# Side-chain changes in a minibinder against a YpoC-like protein

The target is a YpoC-like domain-containing protein from Bacillales.

Target sequence: MPIDGKRFDKEALSPYFTDWETKRETIEALYAQKDKRAAEKMRDAVEMYERLLELGGVETDVRSGREVYRLSPLNGDERLEFVKAKLTSHYAYVQLDALFGEMKKKAARLAVRLK

Starting binder: SKEELEFLKEELRRIREELRRLFRELFALAALYDFFEFLLDKSKGENKEFLERAAEFFKELSKEAFSFFQEKTDLYEEREKEFEEAEEEIEEEE

Predicted starting complex, target first:
Amino acid sequence: MPIDGKRFDKEALSPYFTDWETKRETIEALYAQKDKRAAEKMRDAVEMYERLLELGGVETDVRSGREVYRLSPLNGDERLEFVKAKLTSHYAYVQLDALFGEMKKKAARLAVRLK
Amino acid sequence: SKEELEFLKEELRRIREELRRLFRELFALAALYDFFEFLLDKSKGENKEFLERAAEFFKELSKEAFSFFQEKTDLYEEREKEFEEAEEEIEEEE
């Protein structure tokens, strides 16, 4: 689905959220075991999260006049930079899980508003 | 009402700034935990008990701070929904 401004397809996003839900328990377990593969899987999840941002499209932030991703959680850029900087830390997983959850809620609200 | 929208807008601003401050505190607590874990890993037995207690202290603080951060995020989302509903009511009246 091309990102051309006024359209939003929540169903195109659903597989990404489902994929996160199926993988998050594995990632949590890898951190608990101090398994270095956790960081590798977290890196893959960050790429998926960034894909979701792109799929949601952009809008103009009234406060700054800059374009922002429609699905970005509050303070999302700074929080994501923390995740990327701390992939070996369980706290990166905790933050990324929160970002996915907030994005899912924003997607649901956006779908209602645009229909 | 337009007065309701301005009130909600200001409340959202206050919560947003609080969330940014809380996130920076979370970042600092995580960094302190990492620092004491690094020192513990390098320790040859000296001060090991202190380093373990310090790391555990910041680990527990991080858990509490994150819980509070999540509560405030939920509040922000609730107020944001209220703002959008009030905004739609005004548009329908026009």

All structures and effects described here come from computation, not from experiment.

## 1. R13L + R16Y + K59P

In the starting binder, R13 has no steady partner, R16 lies against target L74 near the like-charged R63, and K59 grazes target Y91. With these mutations, predicted binding is reduced. L13 and Y16 both reach target R63, but proline, which lacks a backbone amide hydrogen, may disturb the second helix enough to outweigh this.

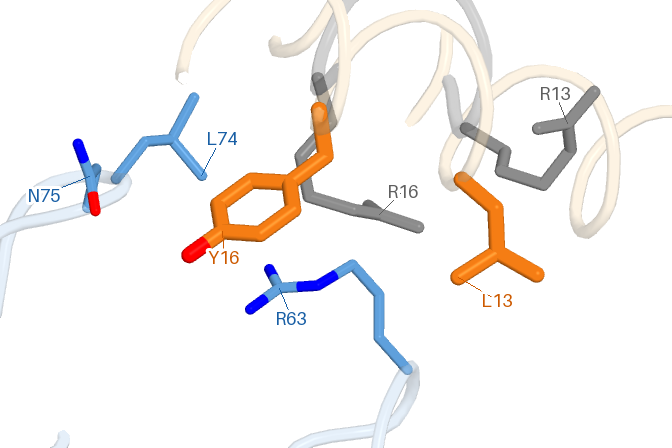
R16Y and R13L near target R63, L74 and N75, with old side chains gray, new ones orange and target residues blue. Throughout, dashed lines are the polar contacts of just the one model drawn; the description keeps to bonds found in a majority of the models.

## 2. S62N + Q70L + E88R

Binder S62 rests on target Y91, Q70 has no lasting contact, and E88 brushes target R113. The variant is much less likely to bind, by the model. The binder shifts: N62 now meets target L74, L70 meets F82, and R24 loses its salt bridge to target E78. The new contacts apparently cannot replace the original arrangement.

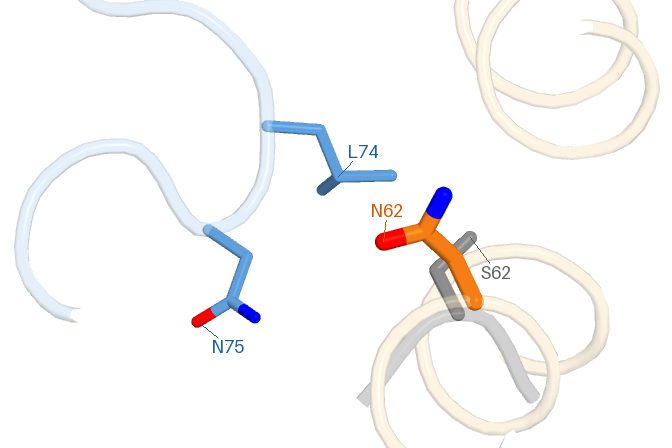
S62N near target L74 and N75, with the old binder overlaid on the new pose.

## 3. D34S + F69R + Y76F

Binder D34 pairs with target K86, F69 lies against R79, and Y76 against L74. Predicted affinity decreases sharply. R69 hydrogen-bonds to target N75 but brings a positive charge beside R79, while S34 gives up the salt bridge. Both changes plausibly hurt; F76 keeps its contact.

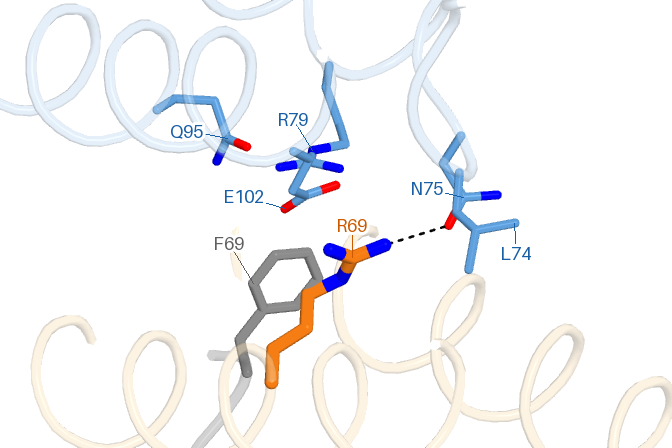
F69R among target L74, N75, R79, Q95 and E102.

## 4. R13E + F57V + E84D

Binder R13 and F57 have no stable partners, while E84 pairs with target R113. Predicted binding is improved, and this becomes the best design so far. E13 forms a salt bridge with target R63, and the shorter D84 engages both R109 and R113. V57 makes no contact. Better charge pairing is a likely reason, though no mutation is tested alone.

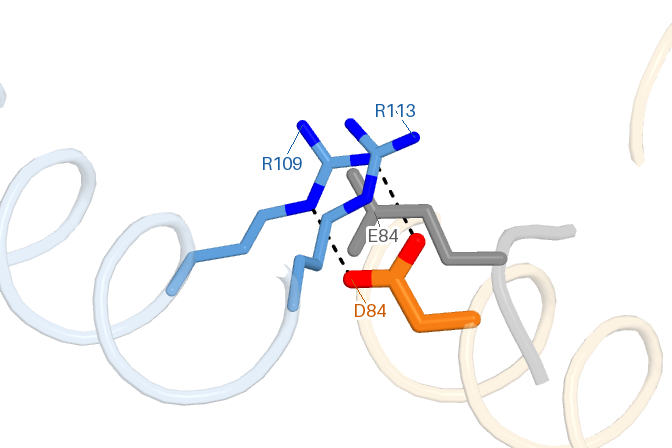
E84D beside target R109 and R113.

## 5. E13D + A31S + E77Q

Binder E13 pairs with target R63, A31 has no partner, and E77 bridges to target K105 near the like-charged E102. This variant is expected to be a weaker binder and is dropped. D13 keeps its bridge and S31 hydrogen-bonds to target K86, but Q77 loses its pairing and binder F23 and F66 each give up some packing. Those losses may together explain the decline.

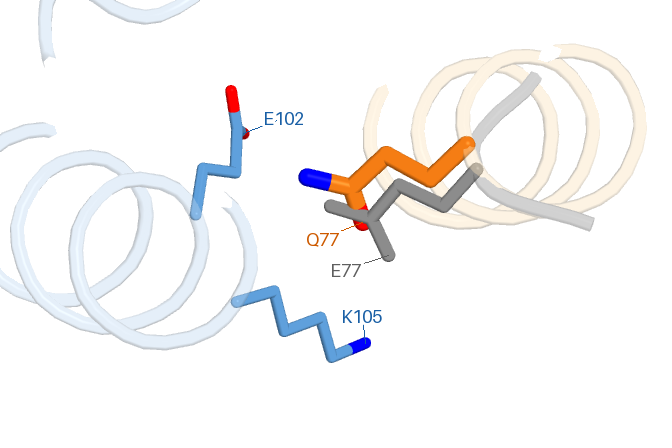
E77Q beside target E102 and K105.

## 6. E13L + E37Q + E77M

The binder's E13, E37 and E77 form salt bridges with target R63, K34 and K105, respectively. Predicted binding is essentially unchanged, and variant 4 stays. The bridges disappear, while M77 lies along K105. Exposed ion pairs compete with water, so these may be worth little, or the methionine's packing may compensate.

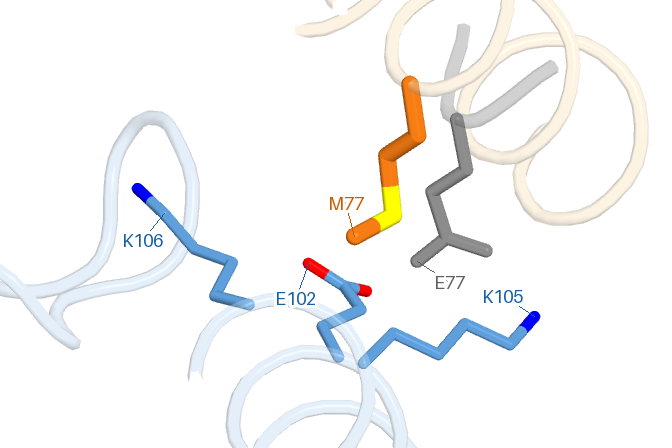
E77M near target E102, K105 and K106.

## 7. S62I + Y76H + E80Q

Binder S62 touches target Y91, Y76 touches L74, and E80 pairs with R109. The variant is predicted to bind more tightly and is carried forward. Each new side chain keeps the same neighbor, and binder E77 switches from target K105 to R109, replacing the bridge that Q80 cannot make. Isoleucine may offer the Y91 ring a better nonpolar surface than serine.

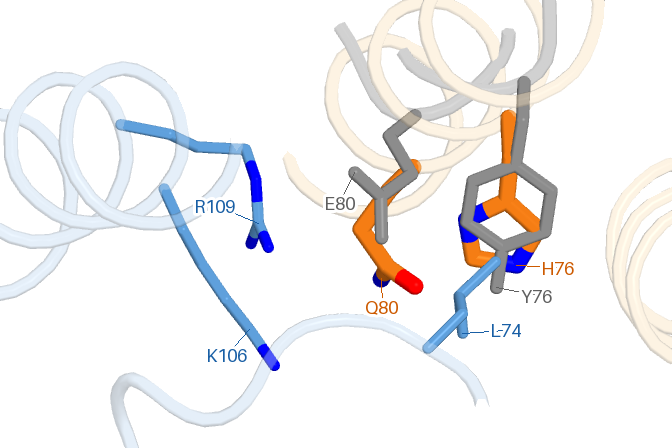
E80Q and Y76H near target L74, K106 and R109.

## 8. D74F + Q80D + D84Y

Binder D74 pairs with target K105, Q80 rests on R109, and D84 bridges R109 and R113. Predicted binding is greatly reduced. F74 and D80 find no steady partners, and Y84 retains only R113, through packing and a hydrogen bond. Dismantling so much of the pairing with this basic patch is the probable cause.

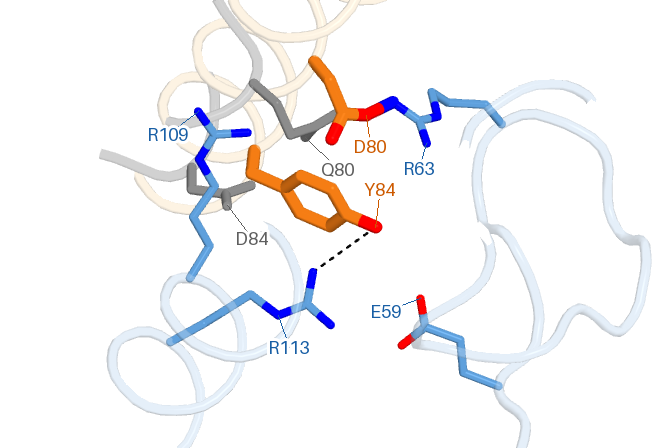
D84Y and Q80D with target E59, R63, R109 and R113.

## 9. E13N + R16E + E77D

Binder E13 pairs with target R63, R16 sits near that same positive charge, and E77 pairs with R109. The model makes this variant far less likely to bind. E16 takes over the R63 bridge, D77 turns to K105, and binder D84 loses its bridge to target R113. The rearranged network may fit less well, but the contacts do not explain so large a drop.

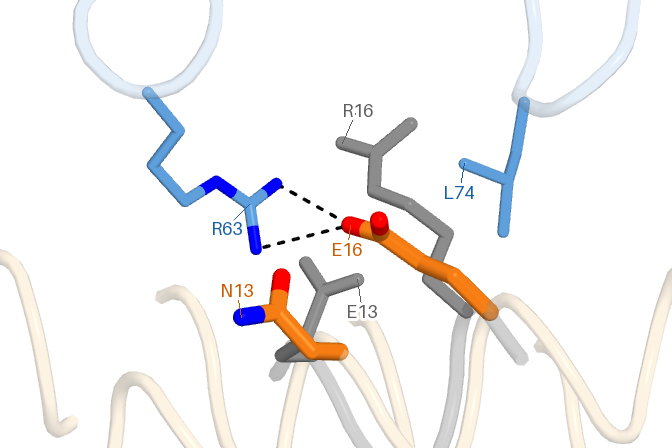
R16E and E13N beside target R63 and L74.

## 10. E13Q + L19Y + K59T

Binder E13 bridges to target R63, L19 lies against L74, and K59 skims Y91. A much weaker binder is expected. Y19 reaches target L74, N75 and R79, hydrogen-bonding to the last, but binder F69 loses R79, D74 loses K105, and Q13 cannot form an ion pair. The bulky tyrosine may displace established contacts.

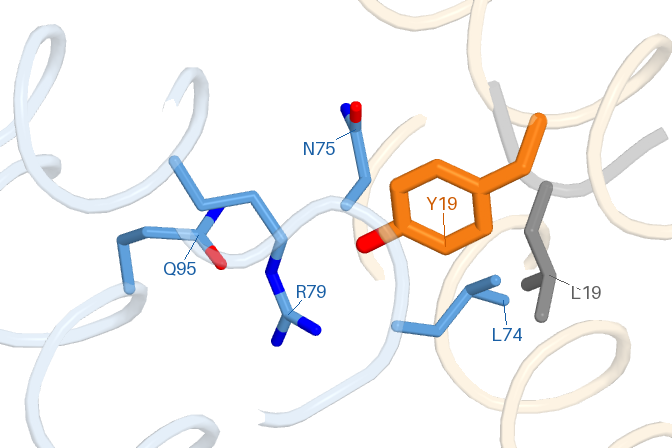
L19Y among target L74, N75, R79 and Q95.

## 11. E37Y + K59W

Binder E37 and K59 only graze target K34 and Y91, respectively. Predicted affinity decreases markedly. Y37 lies against K34 and hydrogen-bonds to it, but W59 finds no partner and binder Y33 loses target Y91. Large rings may unsettle this edge, although the contact changes are modest for such a loss.

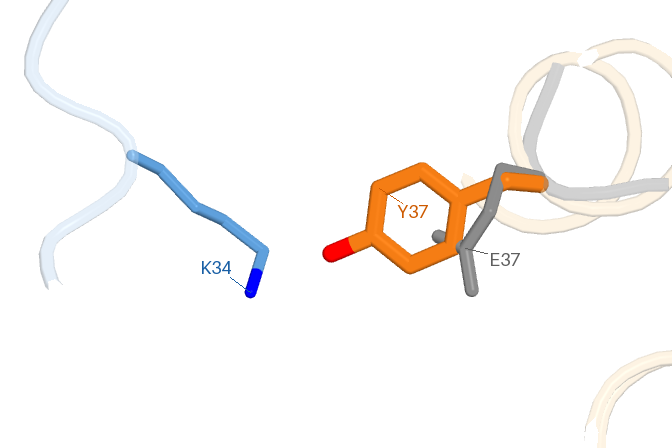
E37Y beside target K34.

## 12. R16H + E37M + H76W

Binder R16 is near target R63, E37 brushes K34, and H76 rests on L74. This variant is predicted to bind more weakly, so variant 7 stands. It adopts a different pose, with H16 and W76 at target Y91 and M37 at R109. Tryptophan may be too large for the L74 site, but the rearrangement obscures individual effects.

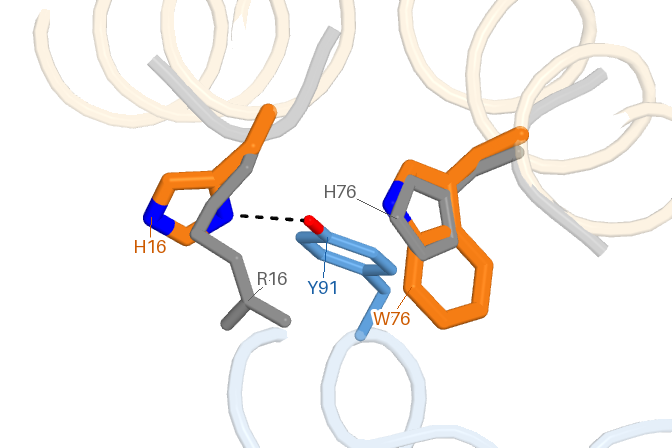
R16H and H76W near target Y91, with the old binder overlaid on the new pose.

## 13. L26F + K81L

Binder L26 has no steady contact, and K81 just reaches target R109. Predicted affinity increases, making this the best design so far. F26 nestles among target F82, Y91, V94 and Q95, apparently filling space that leucine leaves open. L81 lies along R109 and removes a positive charge beside it, so either mutation could contribute.

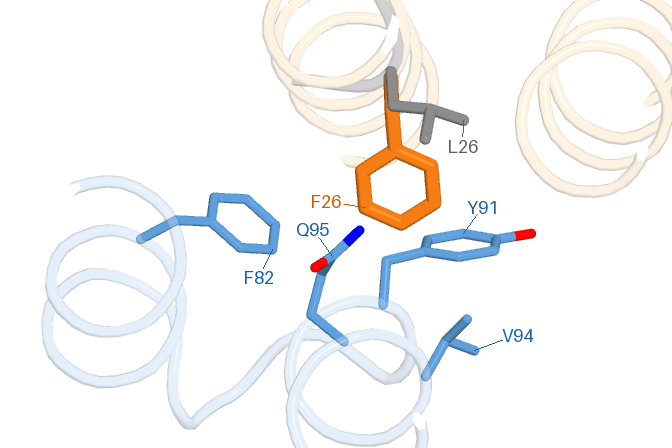
L26F among target F82, Y91, V94 and Q95.

## 14. F23T + F26L + H76Y

Binder F23 spans target E78, R79, F82 and Q95, F26 occupies the adjoining hydrophobic patch, and H76 touches L74. Predicted binding is severely reduced. T23 retains only E78 and R79, L26 scarcely reaches F82 and Q95, and Y76 stays on L74. Shrinking both phenylalanines probably hollows out the center of the interface.

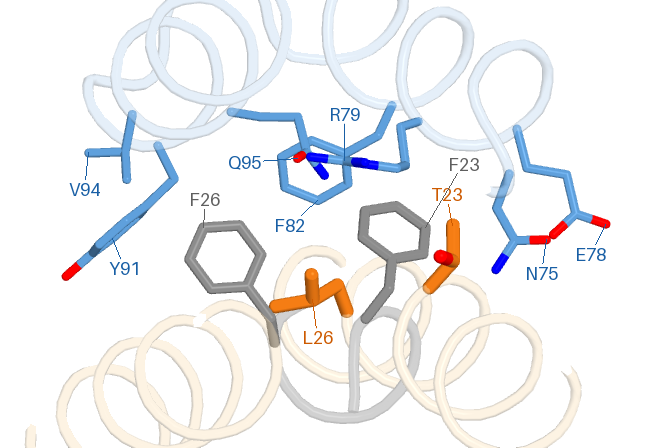
F23T and F26L facing target N75, E78, R79, F82, Y91, V94 and Q95.

## 15. R20S + R24K + E77Q

Binder R20 rests on target N75, R24 pairs with E78, and E77 with R109. Predicted affinity holds about level, and variant 13 is retained. K24 preserves the salt bridge, while S20 and Q77 make only glancing contacts. Lysine seems an adequate substitute here, and the E77 bridge looks dispensable.

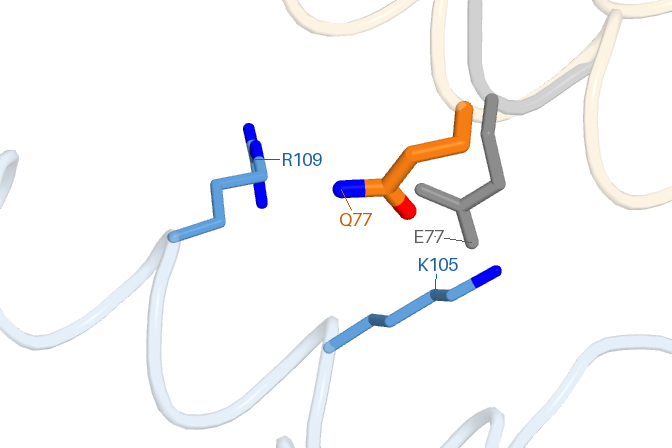
E77Q near target K105 and R109.

## 16. E3A + F68E + E77Q

Binder E3 and F68 have no steady target contacts, and E77 pairs with target R109. The variant is expected to be a stronger binder and is carried forward. Q77 lies along target K105, and binder D84 packs against target R113. Since E77Q also appears in variants 5 and 15 without a gain, A3 and E68 may help indirectly, though neither contacts the target and the cause remains unclear.

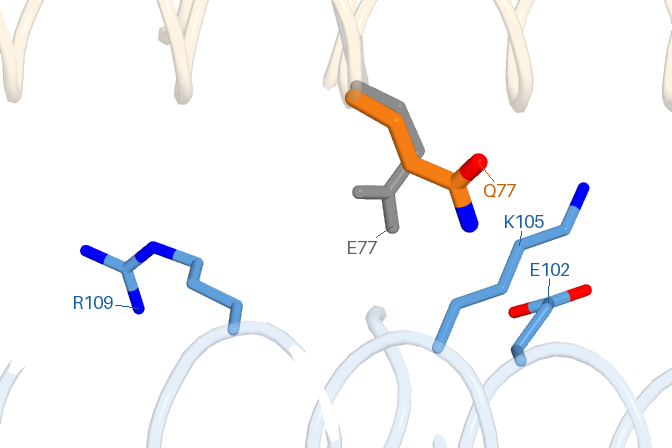
E77Q beside target E102, K105 and R109.

## 17. F26Y + F27I + D34E

Binder F26 sits among target F82, Y91, V94 and Q95, F27 touches F82, and D34 hydrogen-bonds to S89. Predicted binding is about the same, and these mutations are not kept. Y26 loses V94 but hydrogen-bonds to the backbone of Y91, perhaps an even exchange. I27 and E34 preserve their predecessors' contacts.

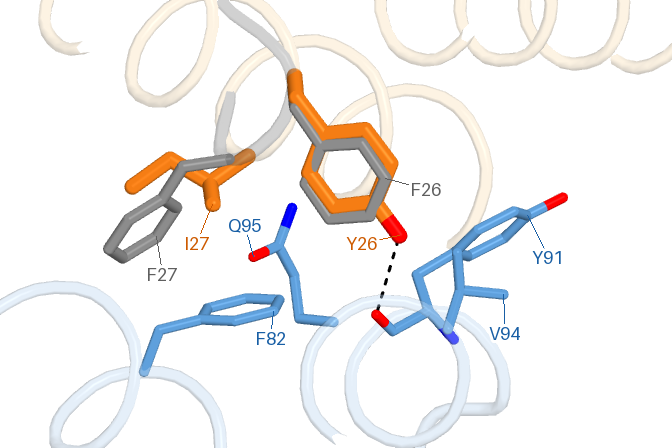
F26Y and F27I against target F82, Y91, V94 and Q95.

## 18. F27Y + Y33G + D41E

Binder F27 rests on target F82, Y33 on Y91, and D41 brushes K34. The model finds binding about equally likely, so the best design so far stands. Y27 keeps F82, G33 loses Y91, and the longer E41 forms a salt bridge with K34. The ring at position 33 may be dispensable, or its loss may be offset.

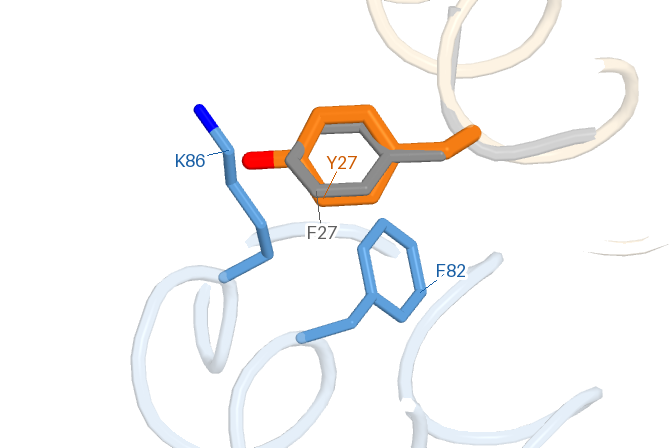
F27Y beside target F82 and K86.

## The final design

Variant 16 is the best overall, with a confidently modelled interface and much stronger predicted binding than the start. It carries E3A + R13E + L26F + F57V + S62I + F68E + Y76H + E77Q + E80Q + K81L + E84D.

Final binder: SKAELEFLKEELERIREELRRLFREFFALAALYDFFEFLLDKSKGENKEFLERAAEVFKELIKEAFSEFQEKTDLHQERQLEFDEAEEEIEEEE

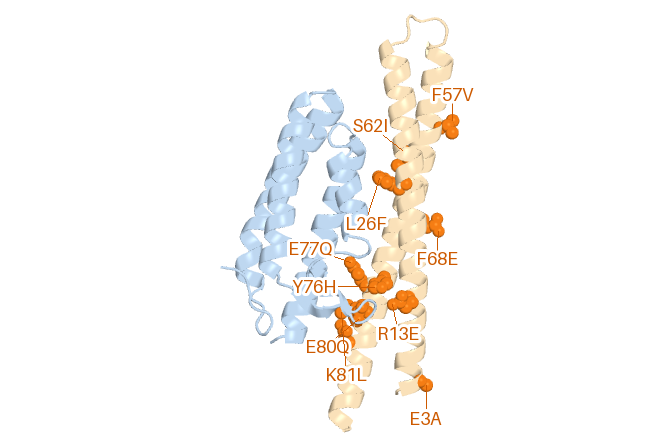
The final complex, with the target pale blue, the binder pale orange and side chains that differ from the start as orange spheres.

## What the target favors

Because mutations come in groups, preferences at single positions are inferences. The predictions favor a nonpolar center over target F82, Y91, V94 and A98, with phenylalanine at binder position 23, phenylalanine or tyrosine at 26, isoleucine at 62 and the untested F66 alongside. Position 27 accepts aromatic or aliphatic side chains, and F69 and H76 cover target R79 and L74.

Around this center, they favor binder D74 and D84 facing target K105, R109 and R113, with neutral residues at 77, 80 and 81 in between. A basic residue at 24 suits target E78. Glutamate at 13 suits target R63, though its bridge does not appear essential.

The predictions argue against shrinking the central rings, placing a positive charge at 69 beside target R79, removing the acids at 74 and 84 together, or putting proline in the second helix. Larger aromatics at 19, 37, 59 and 76 occur only in variants with weaker predicted binding: a new contact seems to help only when the surrounding interface can accommodate it.